The target is a type II toxin-antitoxin system toxin of the RelE/ParE family: MPRWVVVVQSGYGESYSLDEVEHIEDTLERARARLYELACTHRPRTGLRQKSRKVYRIGDGYEYFVTVEGKISTHHVLYRLAELAWSTDTEPNPWQ

The starting design is an 80-residue minibinder: SARRVRELLAEVEALFARLDATPGIDVKQYRKNVHTIRVAVDRHLAAGGDDDTEMGRNIIEVAQDNLALMRSRMEAHANQ

The predicted pose of the binder on its target:
């Protein structure tokens, strides 16, 4: 099974973050469906109350731009699906 | 008055400082939330806002939520 990760990106400057949301071992079709599900339901800011949420598809469903309107702030979030292309875990480590 | 908003911001920042000084606690999300609360408070005060307004009550509620989250994290850390 191919391996994927959903990442979330938000903020800028001091507030900037890029975090891994969920690792997926599944087909592309299912991984993209999971990405969409997370874009609709994942709460990137624990502790901030959400009033509304809008999810915009970018291109072919590998990225979603999300606007979250909260009680004290509005923030913008980008969710992306990335495929694991290569890892040292699959080959001997040359850095001994 | 905006006394409660000011008090809660001070409490939020003080508790965050304690978490930030504690080895082994990932504070990235708390830092972002504390910053968001500070920005909201600064904007509210600049507009002449009081505690007893919709935005004042919202700030109080969110600040209290974050105090609870940070206190819970400190307790969990102590119990390792």
């Amino acid at each position: 099974m191919p391996r994927w990760v959903v990442v979330v990106q938000s903020g800028y400057g001091e507030s900037y973050s890029l975090d891994e949301v969920e690792h997926i071992e599944d087909t592309l079709e299912r991984a993209r469906a999971r990405l969409y599900e997370l874009a609709c339901t994942h709460r990137p800011r624990t502790g901030l109350r959400q009033k509304s949420r809008k999810v915009y598809r970018i291109g072919d469903g590998y990225e979603y731009f999300v606007t979250v309107e909260g009680k004290i702030s509005t923030h913008h979030v980008l969710y992306r699906l990335a495929e694991l292309a290569w890892s040292t875990d699959t080959e001997p480590n040359p850095w001994q | 008055s905006a006394r409660r908003v000011r008090e809660l911001l001070a409490e939020v920042e003080a508790l965050f400082a304690r978490l930030d000084a504690t080895p082994g606690i990932d504070v990235k999300q708390y830092r972002k939330n504390v910053h968001t609360i500070r920005v909201a408070v600064d904007r509210h005060l600049a507009a002449g806002g009081d505690d007893d307004t919709e935005m004042g009550r919202n700030i109080i509620e969110v600040a209290q939520d974050n105090l609870a989250l940070m206190r819970s994290r400190m307790e969990a850390h102590a119990n390792q």

The site comprises target strand residues, including Ser17 and Asp19, and neighbouring loops, among them Pro44 to Arg49 and Lys71 to Ile72. Binder helix 2 lies against Ser15, Ser17, Asp19, Arg45, Leu48 and Ile72, while helix 3 meets Gly47, Arg49, Lys71 and Ile72. All structures and changes in binding described here are computed, and none has been confirmed by measurement. Each mutant carries replacements in the incumbent, the best binder so far, and is compared with it.

## Mutant 1: positions 32 and 33

Lys32Arg + Asn33Glu alters helix 2. Lys32 touches target Ser15, Ser17 and Arg45, while Asn33 hydrogen-bonds to Arg45 and the Thr46 backbone and rests on Leu48. Carrying this pair, the binder is predicted to attach less firmly. Arg32 reaches target Ser10, and Glu33 forms a salt bridge with Arg45 but loses Thr46 and Leu48. The new charge pair may not repay the loss of asparagine's close fit.

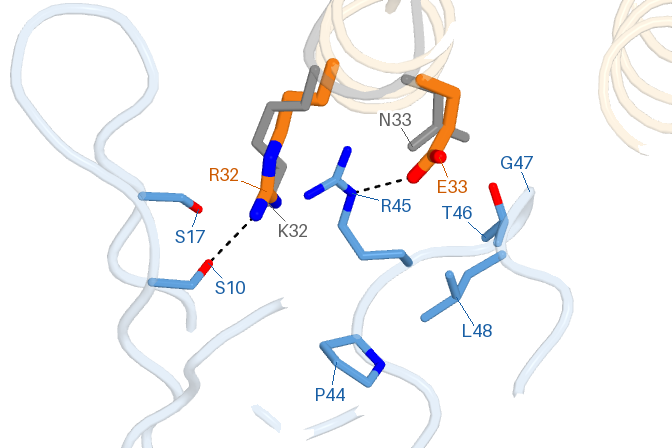
Lys32Arg + Asn33Glu, with old side chains in gray, new ones in orange, and target residues including Ser10, Arg45 and Thr46 in blue. The close-ups each come from a single predicted structure, whose polar contacts are dashed; the text goes by what most predictions agree on, which may be fewer bonds.

## Mutant 2: positions 32 and 61

The next change is Lys32Arg + Glu61Leu. Lys32 hydrogen-bonds to target Ser17 and the Arg45 backbone; Glu61, on helix 3, forms salt bridges with Arg49 and Lys71. The predicted outcome is an improvement, and this mutant becomes the incumbent. Arg32 keeps the Arg45 backbone bond and adds bonds to Ser10 and the Ser15 backbone, while binder Lys28 picks up Ser17. Leu61 packs against Arg49 and Lys71. Arginine's extra hydrogen-bond donors may help, as may leucine's fit against long aliphatic stems, but their contributions cannot be separated.

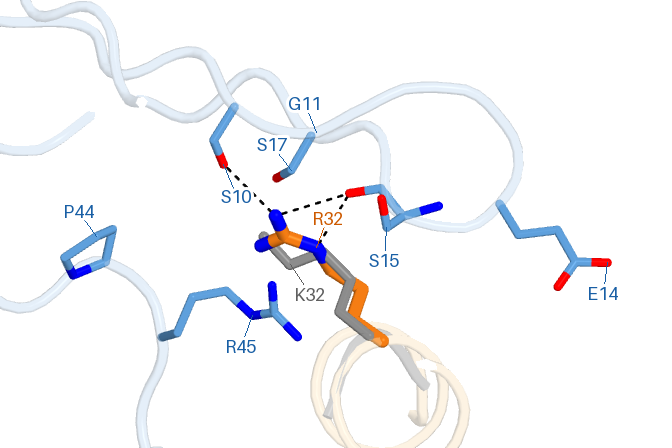
Lys32Arg beside target Ser10, Ser15, Ser17 and Arg45.

## Mutant 3: positions 61, 65 and 66

Leu61Ile + Asp65Asn + Asn66Tyr changes helix 3, where Leu61 meets target Arg49 and Lys71, Asp65 pairs with Arg49, and Asn66 bonds to the Gly47 backbone. The combination renders the binder much less potent in the prediction. No reliable pose emerges. Neutralising Asp65 removes the remaining salt bridge to Arg49, and tyrosine may crowd Gly47.

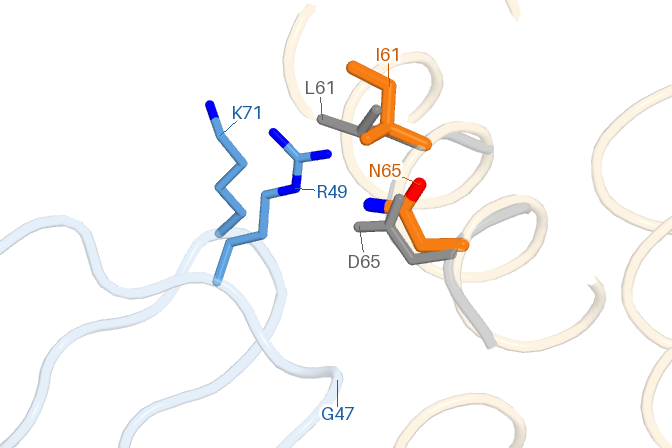
Asp65Asn and Leu61Ile, overlaid on the incumbent's pose near target Gly47, Arg49 and Lys71.

## Mutant 4: positions 32, 55 and 69

In Arg32Glu + Met55Leu + Leu69Phe, the outgoing residues contact target Ser10, Ser15, Ser17 and Arg45 (Arg32), pack on Ile72 (Met55) and graze Gly47 (Leu69). These replacements are expected to weaken the complex greatly, and the binder cannot be placed with confidence. Glutamate might seem suited to nearby Arg45, but it cannot donate arginine's hydrogen bonds, which may matter more.

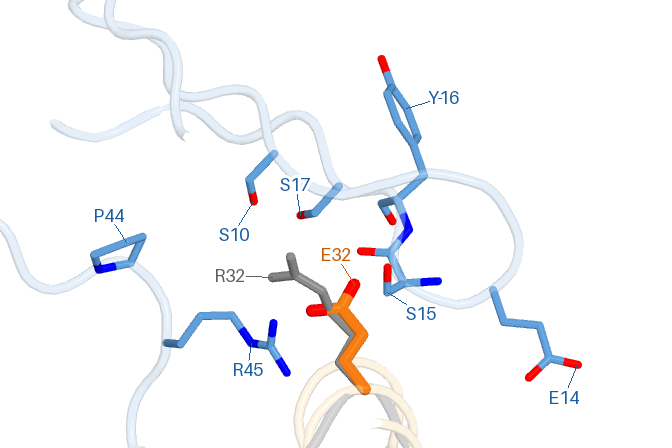
Arg32Glu, overlaid on the incumbent's pose near target Ser10, Ser15 and Arg45.

## Mutant 5: positions 29, 33 and 36

Gln29Asn + Asn33Glu + Thr36Asn runs along helix 2. Gln29 brushes target Pro44 and Arg45; Asn33 and Thr36 both bond to Arg45 and touch Leu48, and Thr36 also meets Ile72. The set likely makes a far looser binder than the incumbent. The pose is uncertain, but disturbing both side-chain partners of Arg45 together is a plausible cause.

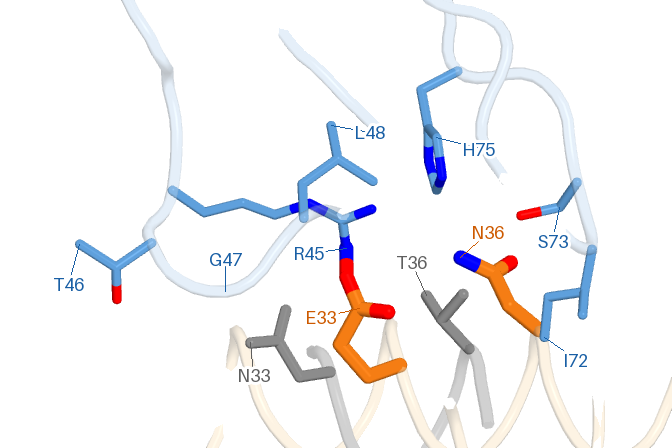
Thr36Asn and Asn33Glu near target Arg45, Leu48 and Ile72.

## Mutant 6: positions 32, 33 and 65

Arg32Trp + Asn33Met + Asp65Pro replaces partners of target Ser10, Ser15, Arg45, Thr46 and Arg49. With these, the binder is predicted to attach far less firmly. Trp32 packs broadly, reaching Gly11, Leu48 and His75, yet makes no hydrogen bonds. Met33 only skims the loop, Pro65 loses Arg49, and binder Thr36 loses its Arg45 bond. Packing seems a poor substitute for this polar network, and proline may also distort helix 3.

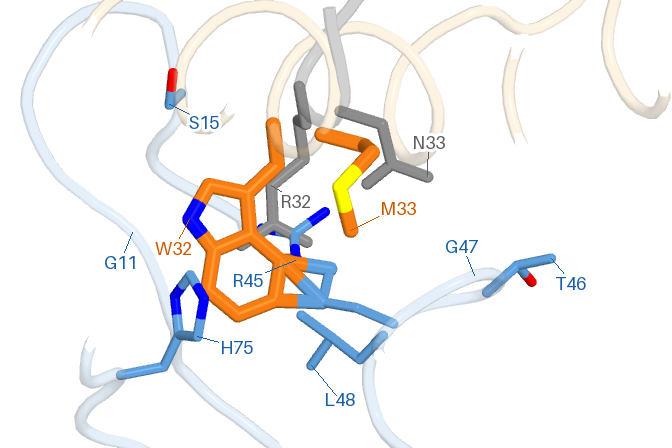
Arg32Trp and Asn33Met near target Gly11, Arg45, Leu48 and His75.

## Mutant 7: positions 32, 33 and 66

Here the change is Arg32Phe + Asn33Gln + Asn66Glu, at residues that bond to the target backbone at Ser15 and Arg45, at Thr46, and at Gly47, respectively. The computed outcome is a steep decline. Phe32 lies on Gly11, Ser15 and His75, neither Gln33 nor Glu66 holds a stable contact, and binder Thr36 loses Arg45 and Leu48. Glutamine retains the amide, suggesting that length matters too at position 33.

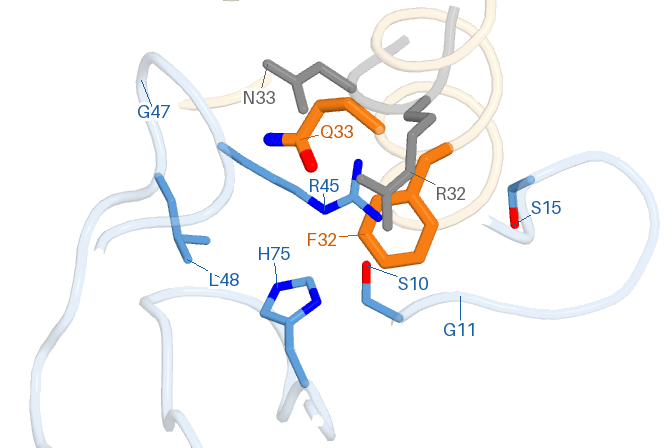
Arg32Phe and Asn33Gln near target Gly11, Ser15, Arg45 and His75.

## Mutant 8: positions 28 and 36

Lys28Leu + Thr36Ile affects helix 2, where Lys28 binds target Ser17 and Asp19, and Thr36 bonds to Arg45 while touching Leu48 and Ile72. The pair renders the modelled binder far less potent. Leu28 disengages, and Ile36 keeps the packing without the hydrogen bond. Binder Arg32 turns to Asp19, abandoning its bonds to Ser10, Ser15 and Arg45, while Gln29 gains one to the Pro44 backbone. Lys28 may therefore also serve to occupy Asp19, leaving Arg32 in place.

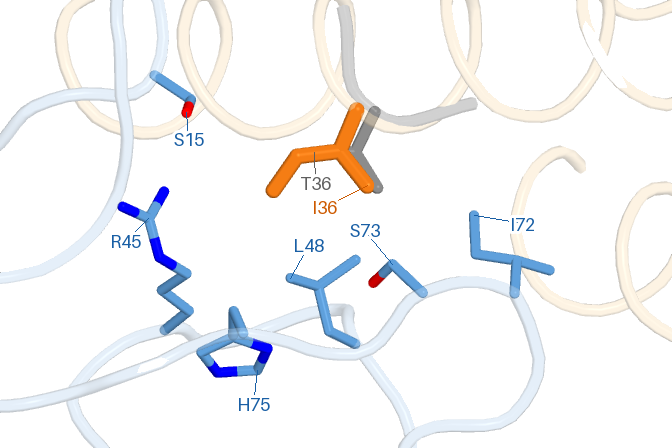
Thr36Ile beside target Arg45, Leu48 and Ile72.

## Mutant 9: positions 33 and 59

Asn33Tyr + Ile59Leu exchanges the amide bound to target Arg45 and Thr46, and a helix 3 residue resting on Ile72. The complex is expected to weaken sharply, and no dependable pose is found. A ring may be too large for the asparagine's place, although altered packing on Ile72 could contribute.

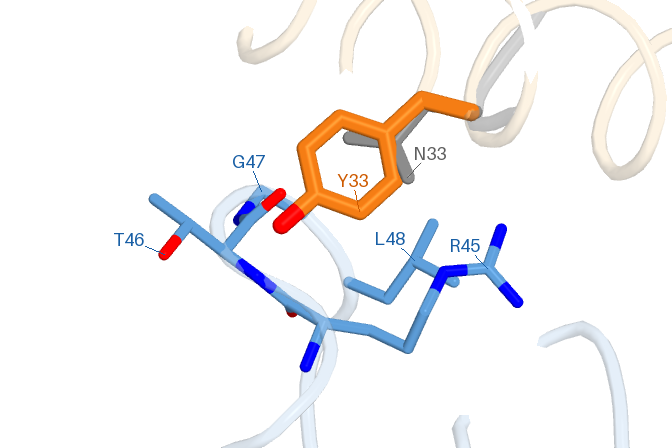
Asn33Tyr, overlaid on the incumbent's pose near target Arg45, Thr46 and Leu48.

## Mutant 10: positions 55 and 58

Met55Ala + Asn58Glu concerns helix 3, where Met55 covers target Ile72 and Asn58 bonds to the Lys71 backbone. The mutant is likely a much looser binder than the incumbent, and its placement is unresolved. Alanine offers little nonpolar surface, and glutamate, though complementary to lysine in charge, cannot donate a bond to a backbone carbonyl.

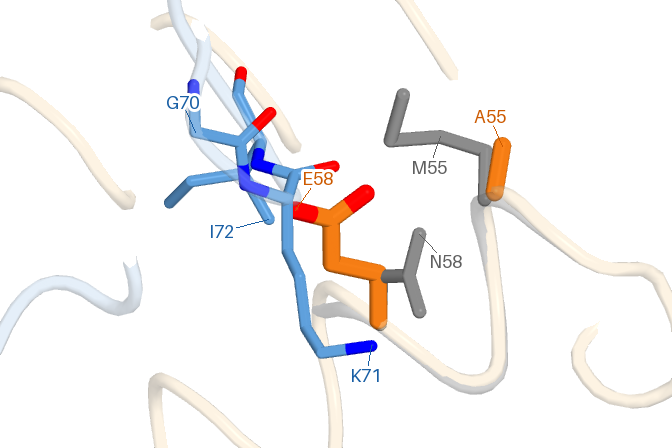
Asn58Glu and Met55Ala, overlaid on the incumbent's pose near target Lys71 and Ile72.

## Mutant 11: positions 29, 54 and 61

Gln29Leu + Glu54Met + Leu61Met changes two residues in slight contact, Gln29 with target Pro44 and Arg45 and Glu54 with target Lys51, along with Leu61, which packs on Arg49 and Lys71. So altered, the binder is predicted to attach much less firmly, with no trustworthy pose. The incumbent's contacts do not explain so large a loss.

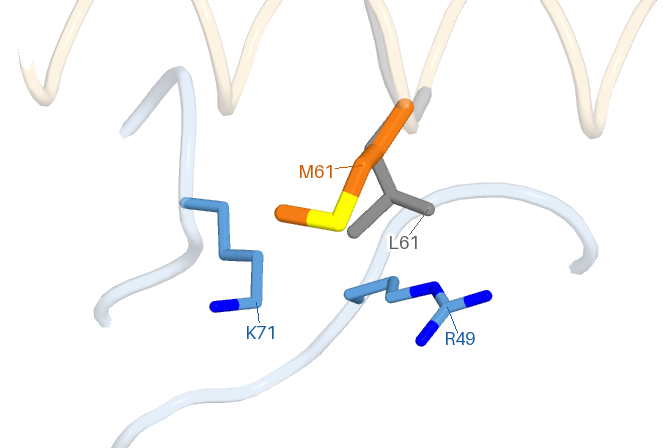
Leu61Met, overlaid on the incumbent's pose near target Arg49 and Lys71.

## Mutant 12: positions 35, 61 and 69

The binder next receives His35Phe + Leu61Val + Leu69Ile. His35, on helix 2, hydrogen-bonds to target Glu14, Leu61 lies on Arg49 and Lys71, and Leu69 grazes Gly47. The predicted outcome is an improvement, and all three pass into the new incumbent. Phe35 packs against Tyr12, Glu14 and Ser15, and binder Arg38 gains a salt bridge with Glu14. Val61 retains only Arg49, and Ile69 remains marginal. The gain plausibly comes from covering the Tyr12 loop while Glu14 finds a new partner, though no replacement is tested alone.

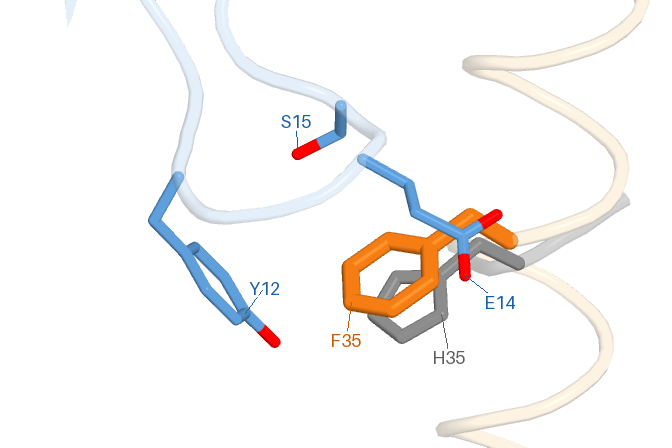
His35Phe beside target Tyr12, Glu14 and Ser15.

## Mutant 13: positions 29, 33 and 37

Gln29Val + Asn33Trp + Ile37Leu replaces the partner of target Arg45 and Thr46 at position 33, and two residues that brush Pro44 and Thr46 (Gln29) or Ile72 (Ile37). This renders the binder far less potent, as computed. Val29 meets Arg45 and Leu37 stays peripheral, while Trp33 keeps only Leu48. Binder Lys28 loses Ser17 and Asp19, and Arg32 its Ser10 bond, suggesting that the added bulk unsettles helix 2.

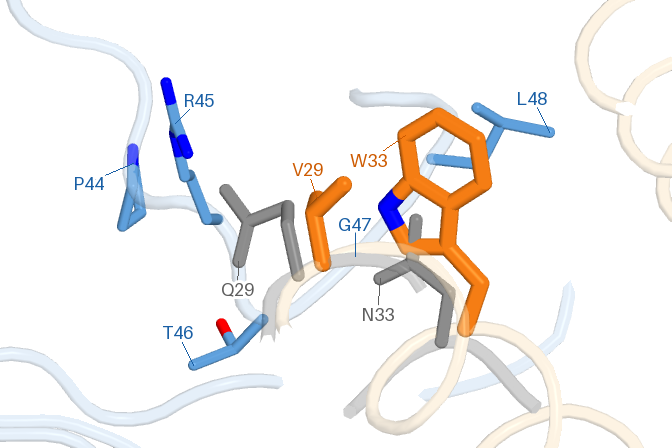
Asn33Trp and Gln29Val beside the target loop from Pro44 to Leu48.

## Mutant 14: positions 32 and 65

Arg32Asn + Asp65Trp involves Arg32, now bonded to target Ser10 and the backbones of Ser15, Pro44 and Arg45, and Asp65, paired with Arg49. A much weaker complex is expected. Neither new residue keeps a lasting contact, and the binder shifts, losing its Lys28 bond to Ser17, Asn33 bond to Thr46 and Ile59 packing on Ile72. Asparagine is probably too short to span arginine's partners, and tryptophan cannot form the salt bridge.

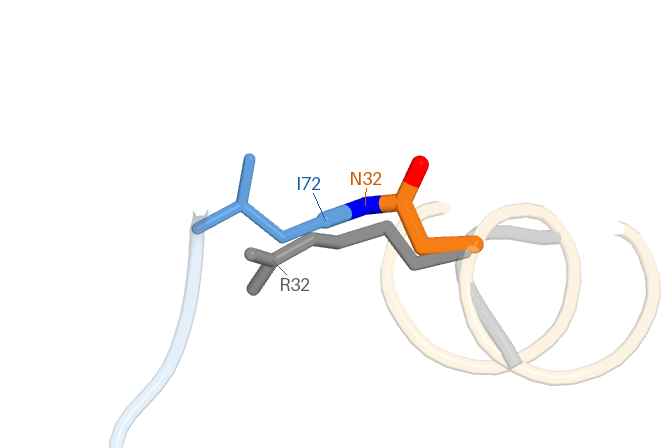
Arg32Asn with target Ile72, the incumbent being overlaid on the mutant's pose.

## Mutant 15: positions 33, 38 and 69

In Asn33Lys + Arg38Lys + Ile69Val, Asn33 starts bound to target Arg45 and Thr46, Arg38 paired with Glu14, and Ile69 just reaching Gly47. The replacements likely make the binder far looser than the incumbent, and no convincing pose results. Two are conservative, so suspicion falls on Lys33, which would put a positive charge beside Arg45.

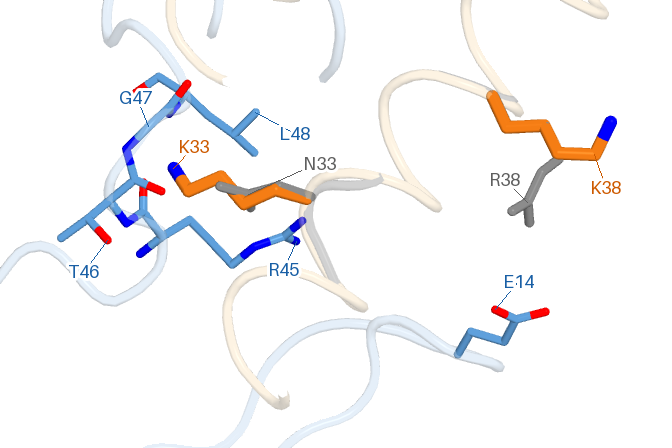
Asn33Lys and Arg38Lys, overlaid on the incumbent's pose near target Glu14 and Arg45.

## Mutant 16: positions 36 and 37

Thr36Val + Ile37Asn changes Thr36, set among target Arg45, Leu48 and Ile72, and Ile37, at the fringe of Ile72. Carrying both, the binder is predicted to attach far less firmly, in no well-defined position. Valine matches threonine's shape but lacks the hydroxyl for Arg45; asparagine at 37 might also disturb the binder's own packing.

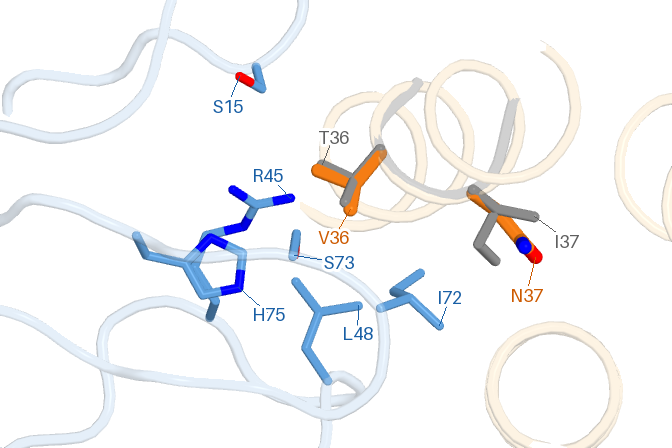
Thr36Val and Ile37Asn, overlaid on the incumbent's pose near target Arg45, Leu48 and Ile72.

## Mutant 17: positions 36 and 59

The change Thr36Tyr + Ile59Ala alters two residues that touch target Ile72, with Thr36 also meeting Arg45 and Leu48. The predicted outcome is a large decline, without a credible pose. Tyrosine's hydroxyl probably lies too far out to replace threonine's, and alanine would leave Ile72 less covered.

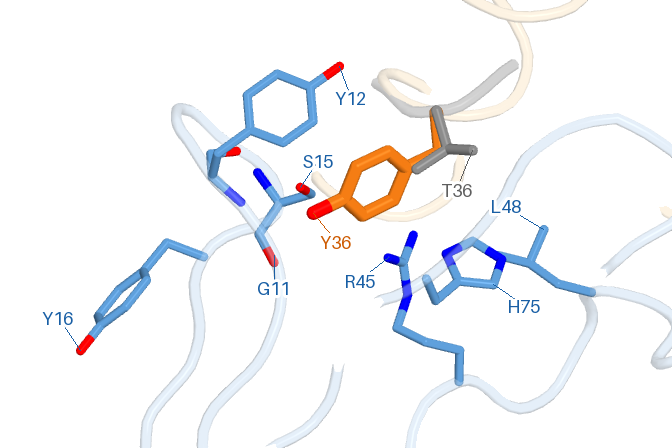
Thr36Tyr, overlaid on the incumbent's pose near target Tyr12, Arg45, Leu48 and His75.

## The resulting design

Mutant 12 is the best design overall, with a confidently modelled interface and better predicted binding than the start. It carries Lys32Arg + His35Phe + Glu61Val + Leu69Ile: SARRVRELLAEVEALFARLDATPGIDVKQYRRNVFTIRVAVDRHLAAGGDDDTEMGRNIIVVAQDNLAIMRSRMEAHANQ

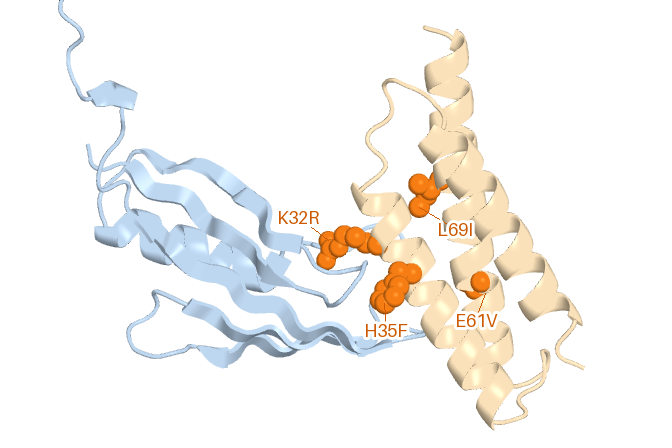
The final complex, with the target in pale blue, the binder in pale orange, and side chains that differ from the start as orange spheres.

## What the target asks of a binder

On helix 2, the predictions favor a precise polar network: Lys28 for target Ser17 and Asp19, Arg32 for Ser10 and nearby backbone groups, and the compact Asn33 and Thr36 around Arg45 and Leu48. Beside these, aromatic Phe35 covers the Tyr12 loop and Arg38 pairs with Glu14. On helix 3, they favor nonpolar Met55, Ile59 and Val62 around target Ile72, joined by Ala40 from helix 2. Asn58 and Asn66 supply amides for the Lys71 and Gly47 backbones, and Asp65 a charge for Arg49. Position 61 accepts leucine or valine, although isoleucine and methionine appear only in poorer mutants.

The predictions disfavor aromatic, acidic or short residues at 32, every replacement tried at 33, 36 and 65, and trading backbone hydrogen bonds for bulk or apparent charge complementarity. Because every mutant combines replacements, these preferences remain inferences, strongest where a position is varied repeatedly.